A glutamate on one helix of the target, lipoprotein signal peptidase from Gammaproteobacteria, sits against the CDR2 loop of our starting nanobody. CDR1 touches the same helix, while CDR3 reaches across a strand toward a hydrophobic patch.

Target sequence: MCISPKVHNDEVEAVVKLWIDKVIIGLNFCPFAKKEIQRNTVRYAIYASTHVNDALSQFIEELAILDQQQDIQTTLLVFSNGFSDFEEYLDMLGLANSLMEQGGYGGIYQVASFHPDYCFDGEAQNDPANYTNRSPYPILHILRESSIEDALKRYPEPESIPKNNIAKARKLGSSFLKALLK

Starting nanobody: QVQLVESGGGLVQAGGSLRLSCAVSGRRFNVRDFGWFRQAPGKEREFVATIGSSGSYTLYADSVKGRFTISRDTAKNMVFLQMNSLKIEDTALYYCAVLENPPFLIRRFAGAFSYWGQGTQVTVSS

In silico complex, binder last:
Amino acid sequence: MCISPKVHNDEVEAVVKLWIDKVIIGLNFCPFAKKEIQRNTVRYAIYASTHVNDALSQFIEELAILDQQQDIQTTLLVFSNGFSDFEEYLDMLGLANSLMEQGGYGGIYQVASFHPDYCFDGEAQNDPANYTNRSPYPILHILRESSIEDALKRYPEPESIPKNNIAKARKLGSSFLKALLK
Amino acid sequence: QVQLVESGGGLVQAGGSLRLSCAVSGRRFNVRDFGWFRQAPGKEREFVATIGSSGSYTLYADSVKGRFTISRDTAKNMVFLQMNSLKIEDTALYYCAVLENPPFLIRRFAGAFSYWGQGTQVTVSS
């Protein structure tokens, strides 16, 4: 008799951390991420929510946590069970951004999007460039605008980061990048 | 594919007003941030304004604060730039652009914007 192990929050967090180590840091897709990991200032918030209203409630709660706890530099809000459909994820992202901006948080926090089936608008689904934002789970990455501004002061050509990532992803190819996400 | 078409440019006297429009085609207008940039002859492209996906967060270059207002209409897939108290130095080709979703959003830099319109000319005369 074979019993499959059940996915749980510790395993989800470990998968996300491995992805960050191998892809985000390892391929330098975010040149500022290594310092945040080393300083242990990244919050991993794992939620099994499959409903938009629950996801949005968690998102607002995570903004409040960032307001209260200045030792948290950034939060990865990870959806372990929901939003596997990219269009549904984008609907949720749009509502989260609206709540954040209308709630007065515009200019304080921003959200970067990551999704297993991420596809840049106007690109083919199989374009290796999409892997700069493909994650093992759907993620709302909540960042402090002040942290980004500080990081940009130390980086000589920050406007080149997206283009460099895209070029690197295309050079490496989809097969290689897909293998890193296992 | 995202396409952006600017309109509303023209010749205007200093102190006057113009409203630029940007018609946006493509999917997911409501999750996209947009910006206006301008380029005077012989100069680099310059940031003017950015608006967030909901329309409530805006960012302006210091040179246009208080005179220009960016807005959007999600029902019509339109982005606007209301330009008041125009100065001769506002003369430029004005571009509408959409912000990509890199590992974080960099709203002030042209290199962070992935799709551009062809521009609409604004000429301010004395």

All structures and binding changes here come from a prediction model, and none is measured. Numbering is sequential along each chain, without an antibody scheme. Substitutions are always in the nanobody, and each mutant is built on and compared with the current lead, initially the starting design.

## Mutant 1: two polar residues

What does S56T/N101V do?

Result: It is computed to be strongly unfavorable, with no reliable pose. In the lead, CDR2's Ser56 hydrogen-bonds to the backbone of that target glutamate, Glu101, and CDR3's Asn101 bonds to target Ser113 and Tyr118. Valine cannot make side-chain hydrogen bonds, though threonine's extra methyl may also matter.

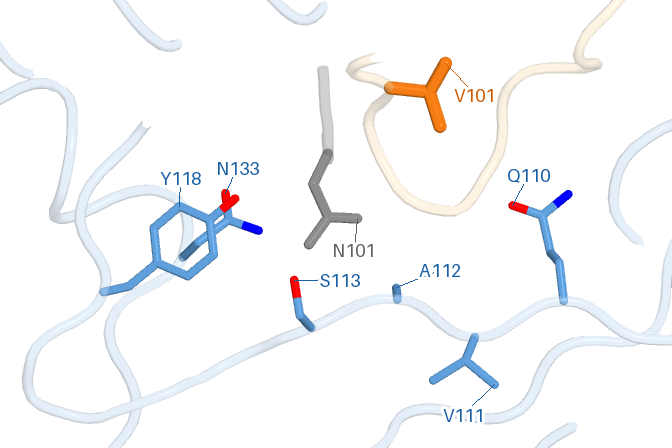
N101V near target Ser113 and Tyr118, with the old side chain gray, the new one orange and target residues blue. The close-ups each come from a single predicted structure, whose polar contacts are dashed; the text goes by what most predictions agree on, which may be fewer bonds.

## Mutant 2: methionine and tyrosine

How does S53M/F104Y fare?

Result: The predicted effect is negative. Binder Met53 keeps a backbone bond to target Glu101 and adds contact with Asn97. Binder Phe104 lay among target Cys30, Phe32, Leu143, Ile148 and Leu152, whereas tyrosine rests against Ile161. Its hydroxyl may suit that greasy pocket poorly.

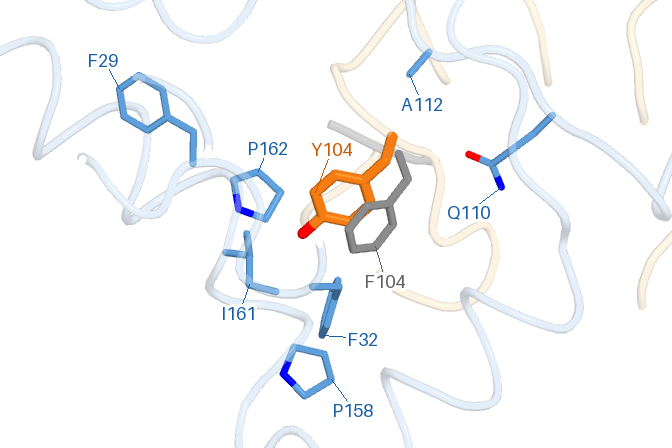
F104Y near target Phe32 and Ile161.

## Mutant 3: larger rings

Is there room for G52Y/F104W?

Result: The pair is computed to be highly unfavorable, and the model cannot place it confidently. Binder Gly52 only grazed target Glu101, and Phe104 already occupied the hydrophobic pocket. Either larger ring could cause crowding.

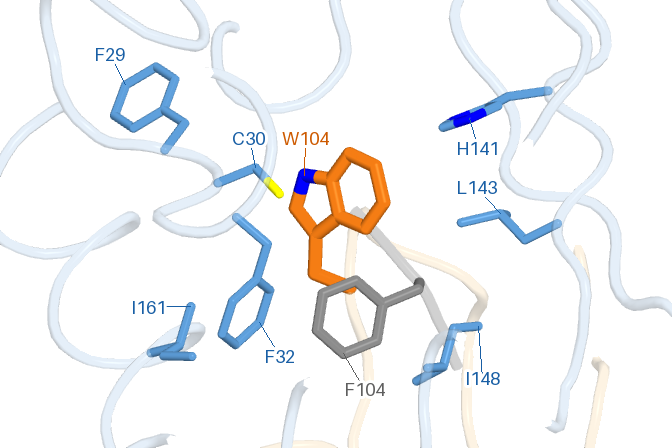
F104W near target Cys30, Phe32 and Leu143.

## Mutant 4: histidine and glutamate

What about S54H/L105E?

Result: The predicted effect is strongly negative, and the pose is uncertain. Binder Ser54 hydrogen-bonded to target Glu101, while Leu105 lay against target Gln110. Histidine may fit the helix badly, or glutamate may put charge where a nonpolar group belongs.

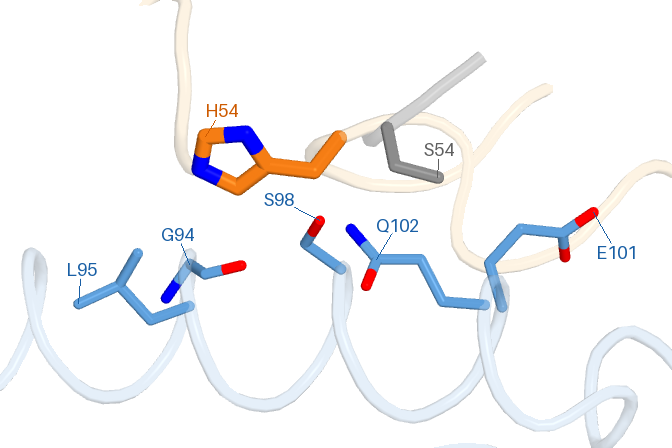
S54H near target Ser98 and Glu101.

## Mutant 5: the CDR3 prolines

Does P102S/P103G change anything?

Result: It is computed to be neutral, so the lead stays. The prolines touched target Pro162 and Cys30. In a shifted pose, binder Ser102 meets target Phe120 and Asn133, but binder Asn101 loses its bond to Ser113. Gains and losses may cancel.

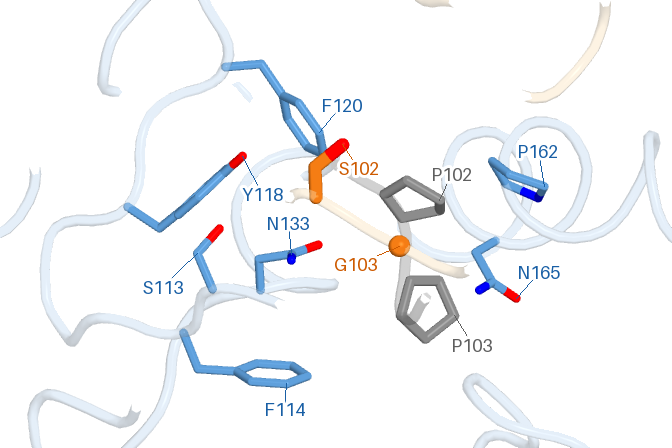
P102S/P103G near target Phe120, Asn133 and Pro162.

## Mutant 6: CDR1 and CDR3

What happens with V31T/L99R/P102S/I106L?

Result: The predicted effect is strongly positive, and this becomes the current lead. Binder Leu106 lies along target Glu145, Ile148 and Glu149, where isoleucine touched Leu152. Binder Thr31 settles against target Gly94, and the unchanged Asn101 gains contact with the target strand at Ala112 and Ser113. The new Arg99 and Ser102 make only glancing contacts. Closer packing is a plausible cause, but no substitution can be credited alone.

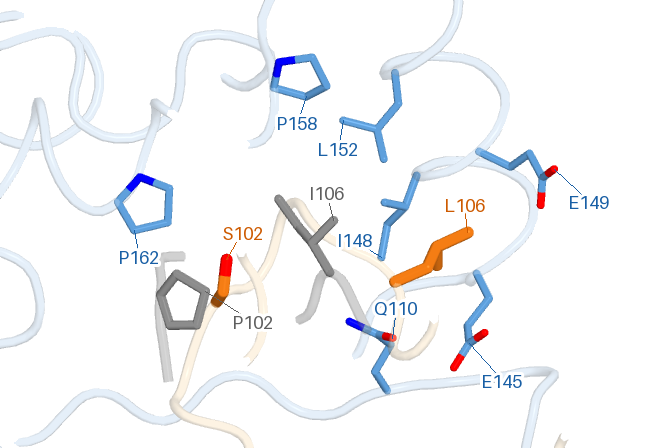
I106L/P102S near target Glu145, Ile148, Glu149 and Pro162.

## Mutant 7: isoleucine and arginine

How does S54I/N101R compare?

Result: It is computed to be favorable, and both substitutions carry forward into the current lead. Binder Ile54 gives up a side-chain bond to target Glu101 but extends its packing to Gln102, while binder Gly55 and Ser56 gain backbone bonds to the glutamate. Binder Arg101, longer than asparagine, reaches target Leu90 and Leu93 and forms a salt bridge with Asp121. Arginine's hydrocarbon stem and charged tip seem suited to this mixed surface.

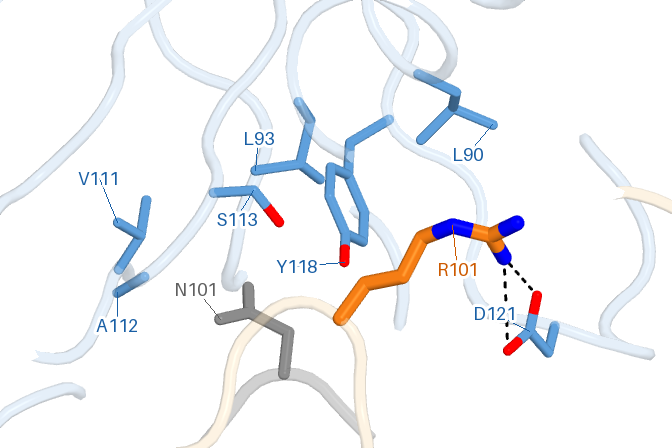
N101R near target Leu90, Leu93 and Asp121.

## Mutant 8: shifting charge

What does S56E/R99N do?

Result: The predicted effect is sharply negative, with no dependable pose. In the current lead, binder Ser56 bonds to target Glu101 and Arg99 to target Gln110. A new glutamate could repel the target's, and asparagine may be too short to replace arginine.

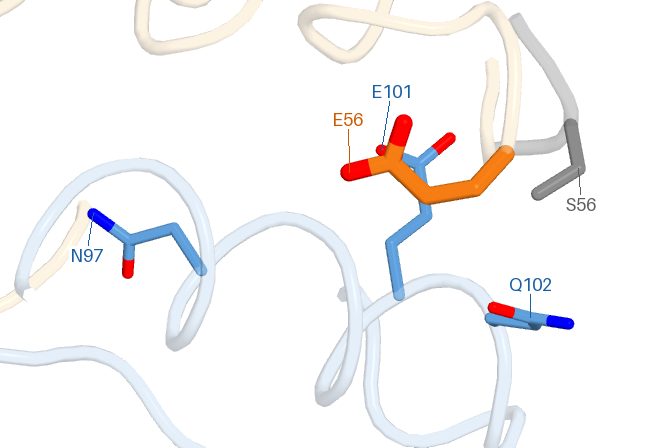
S56E laid onto the lead's pose, near target Asn97, Glu101 and Gln102.

## Mutant 9: a greasier CDR3

How does R99V/S102F perform?

Result: It is computed to be very unfavorable. Binder Val99 loses arginine's bond to target Gln110. Binder Ser102 had bonded to target Ser113 and Asn133, whereas phenylalanine leans on Pro162. The pose shifts and binder Arg101 leaves target Leu90, so the cost may extend beyond the lost bonds.

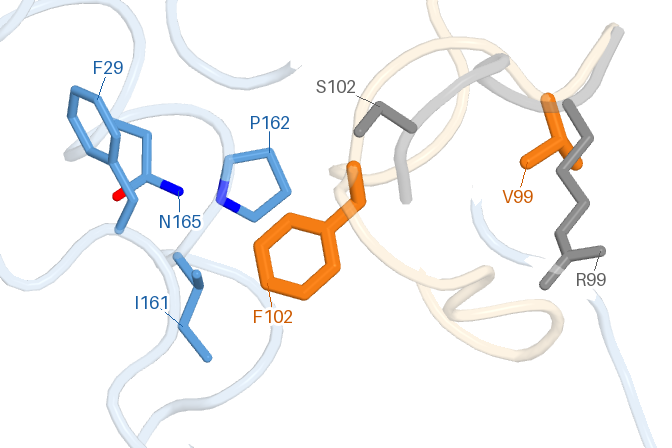
R99V/S102F with the old binder laid onto the new pose, near target Ile161 and Pro162.

## Mutant 10: lysine and phenylalanine

What about S56K/L106F?

Result: The predicted effect is heavily negative, and no trustworthy pose emerges. Lysine could in principle pair with target Glu101, but it removes the serine hydroxyl bonded there. Phenylalanine may also be too bulky for leucine's place against target Ile148.

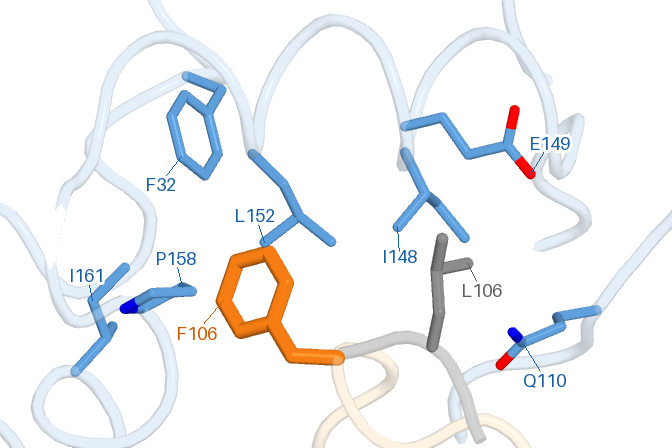
L106F near target Ile148, Glu149 and Leu152.

## Mutant 11: all three loops

What comes of N30H/Y57H/F104L/F109Y?

Result: The computed effect is negligible, and the lead is kept. Binder His30 remains peripheral, His57 keeps tyrosine's backbone bond to target Glu101, and Tyr109 preserves packing on target Leu152, Pro158 and Glu159. Binder Leu104 trades target Cys30 for Pro162. Phe104 had already lost most of its original pocket contacts, which may explain the tolerance.

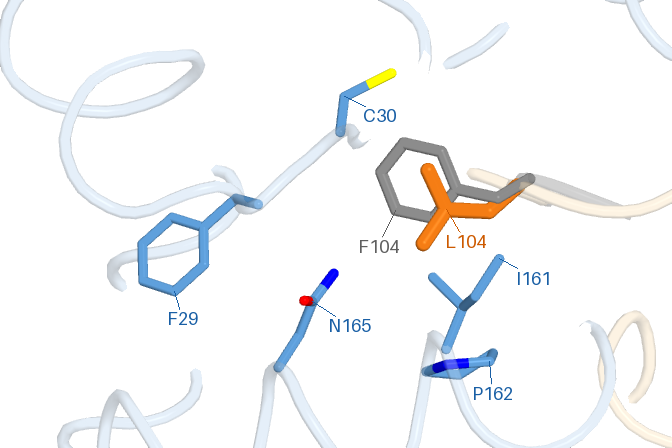
F104L near target Cys30 and Pro162.

## Mutant 12: threonines in CDR2

How does I54T/S56T fare?

Result: It is computed to be strongly unfavorable. Binder Thr54 keeps isoleucine's contacts and adds a hydrogen bond to target Glu101. However, Thr56 now bonds to that residue's backbone, and binder Gly55 and Tyr57 lose their backbone bonds to it. The loop's shape may matter more than an extra hydroxyl.

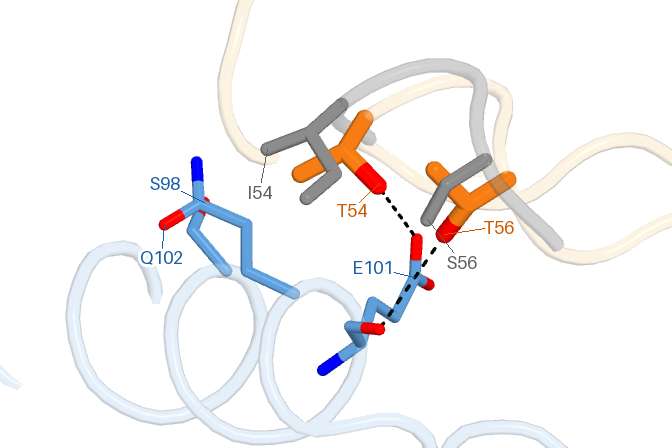
I54T/S56T near target Ser98, Glu101 and Gln102.

## Mutant 13: CDR2 and CDR3

What does Y57P/R101L/L106V/F109Q do?

Result: The predicted effect is strongly negative, leaving the pose unresolved. Proline lacks the backbone NH that could bond to target Glu101, and leucine cannot form a salt bridge with target Asp121. Valine and glutamine offer less hydrophobic surface near target Ile148 and Pro158. Any of these could contribute.

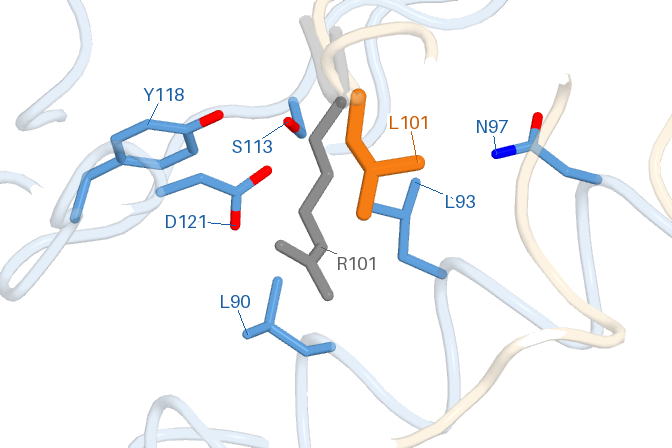
R101L laid onto the lead's pose, near target Leu90, Leu93 and Asp121.

## Mutant 14: neighboring rings

How does R101F/S102H compare?

Result: It is computed to make little difference, so the lead stands. Binder Phe101 loses the salt bridge but packs against target Leu93, Asn97, Val111 and Ala112. Binder His102 exchanges serine's hydrogen bonds for contact with target Pro162, and CDR1 gains bonds to target Asn97. These new contacts may compensate, so neither arginine nor serine looks indispensable.

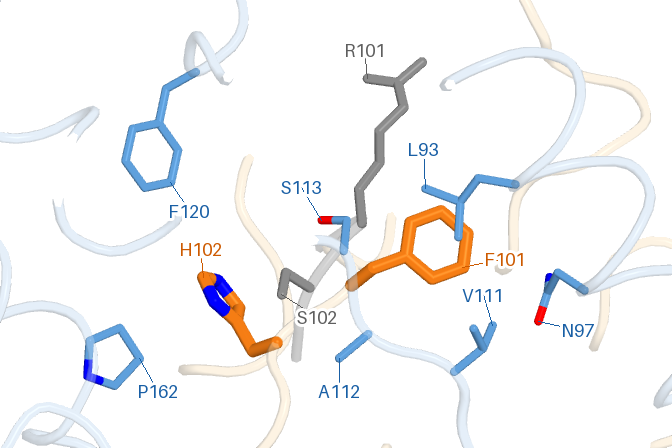
R101F/S102H near target Leu93, Val111, Ala112 and Pro162.

## Mutant 15: two amides

What happens with S102Q/R108N?

Result: The predicted effect is very negative, with no convincing pose. Asparagine cannot keep binder Arg108's salt bridge to target Glu149. Glutamine may be unable to reproduce serine's short bonds to target Ser113 and Asn133.

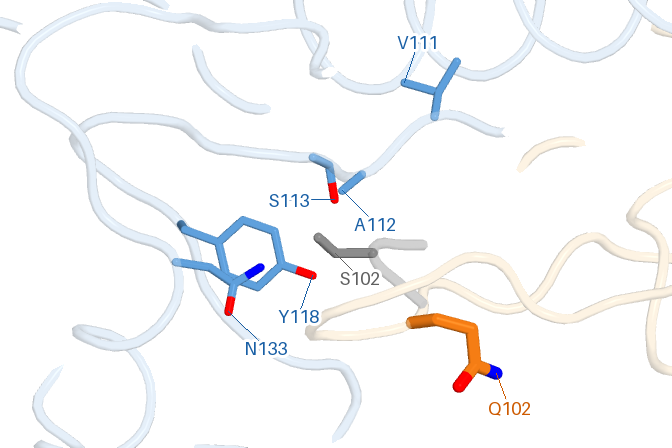
S102Q near target Ser113 and Asn133.

## Mutant 16: longer side chains

Do G52M/S102R fit?

Result: They are computed to be highly unfavorable, and placement is unreliable. Methionine may crowd CDR2 beside target Glu101, as tyrosine might have in mutant 3. Arginine also replaces a compact serine nestled against target Ala112 and Ser113.

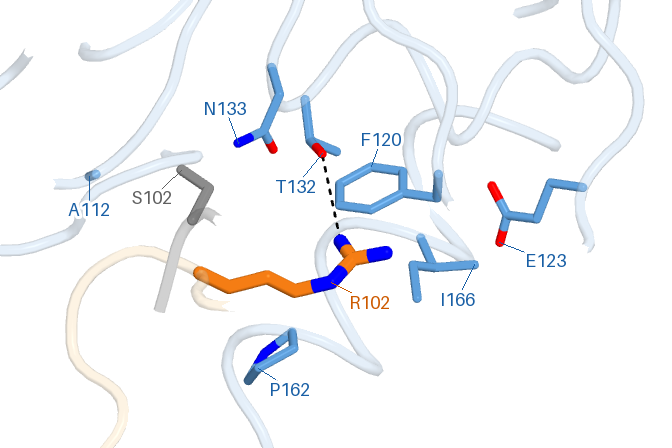
S102R near target Ala112, Phe120 and Asn133.

## Mutant 17: aspartate and phenylalanine

What about L105D/R107F?

Result: The predicted effect is strongly negative, without a settled pose. Binder Leu105 rests on target Leu152 and Pro158 in the current lead, an unpromising place for aspartate. Binder Arg107 only brushed target Glu145, but removing its charge near that acid could also hurt.

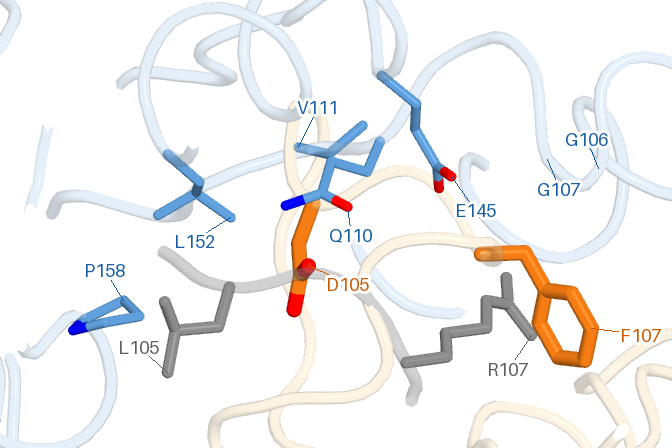
L105D/R107F laid onto the lead's pose, near target Glu145, Leu152 and Pro158.

## What the target wants

The best design is mutant 7, carrying V31T/S54I/L99R/N101R/P102S/I106L. Its interface is confidently modelled, and its predicted binding is far better than the start's.

Final nanobody: QVQLVESGGGLVQAGGSLRLSCAVSGRRFNTRDFGWFRQAPGKEREFVATIGSIGSYTLYADSVKGRFTISRDTAKNMVFLQMNSLKIEDTALYYCAVRERSPFLLRRFAGAFSYWGQGTQVTVSS

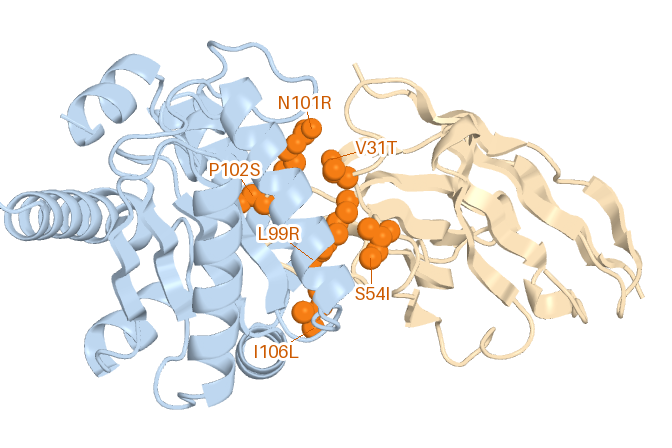
The final complex, with the target pale blue, the binder pale orange and side chains that differ from the start as orange spheres.

Substitutions were made in groups, so preferences at single positions are inferences. The predictions favor a CDR2 whose backbone, from binder Ser53 to Tyr57, wraps target Glu101, with isoleucine at 54 covering the helix. Every mutant that replaces binder Gly52 or Ser56 fares far worse.

In CDR3, they favor arginine at 99 toward target Gln110, and a large side chain at 101 that reaches target Leu93. Arginine at 101 with serine at 102 serves, and phenylalanine with histidine does about as well. Binder Leu105, Leu106 and an aromatic at 109 cover the patch around target Ile148, Leu152 and Pro158. Binder Arg27, Arg28, Arg32 and Arg108 pair with target Glu87, Asp91, Asp121 and Glu149.

The predictions discourage acids at binder position 105, rings larger than phenylalanine at 104, and changes that disturb CDR2's backbone hold on the glutamate.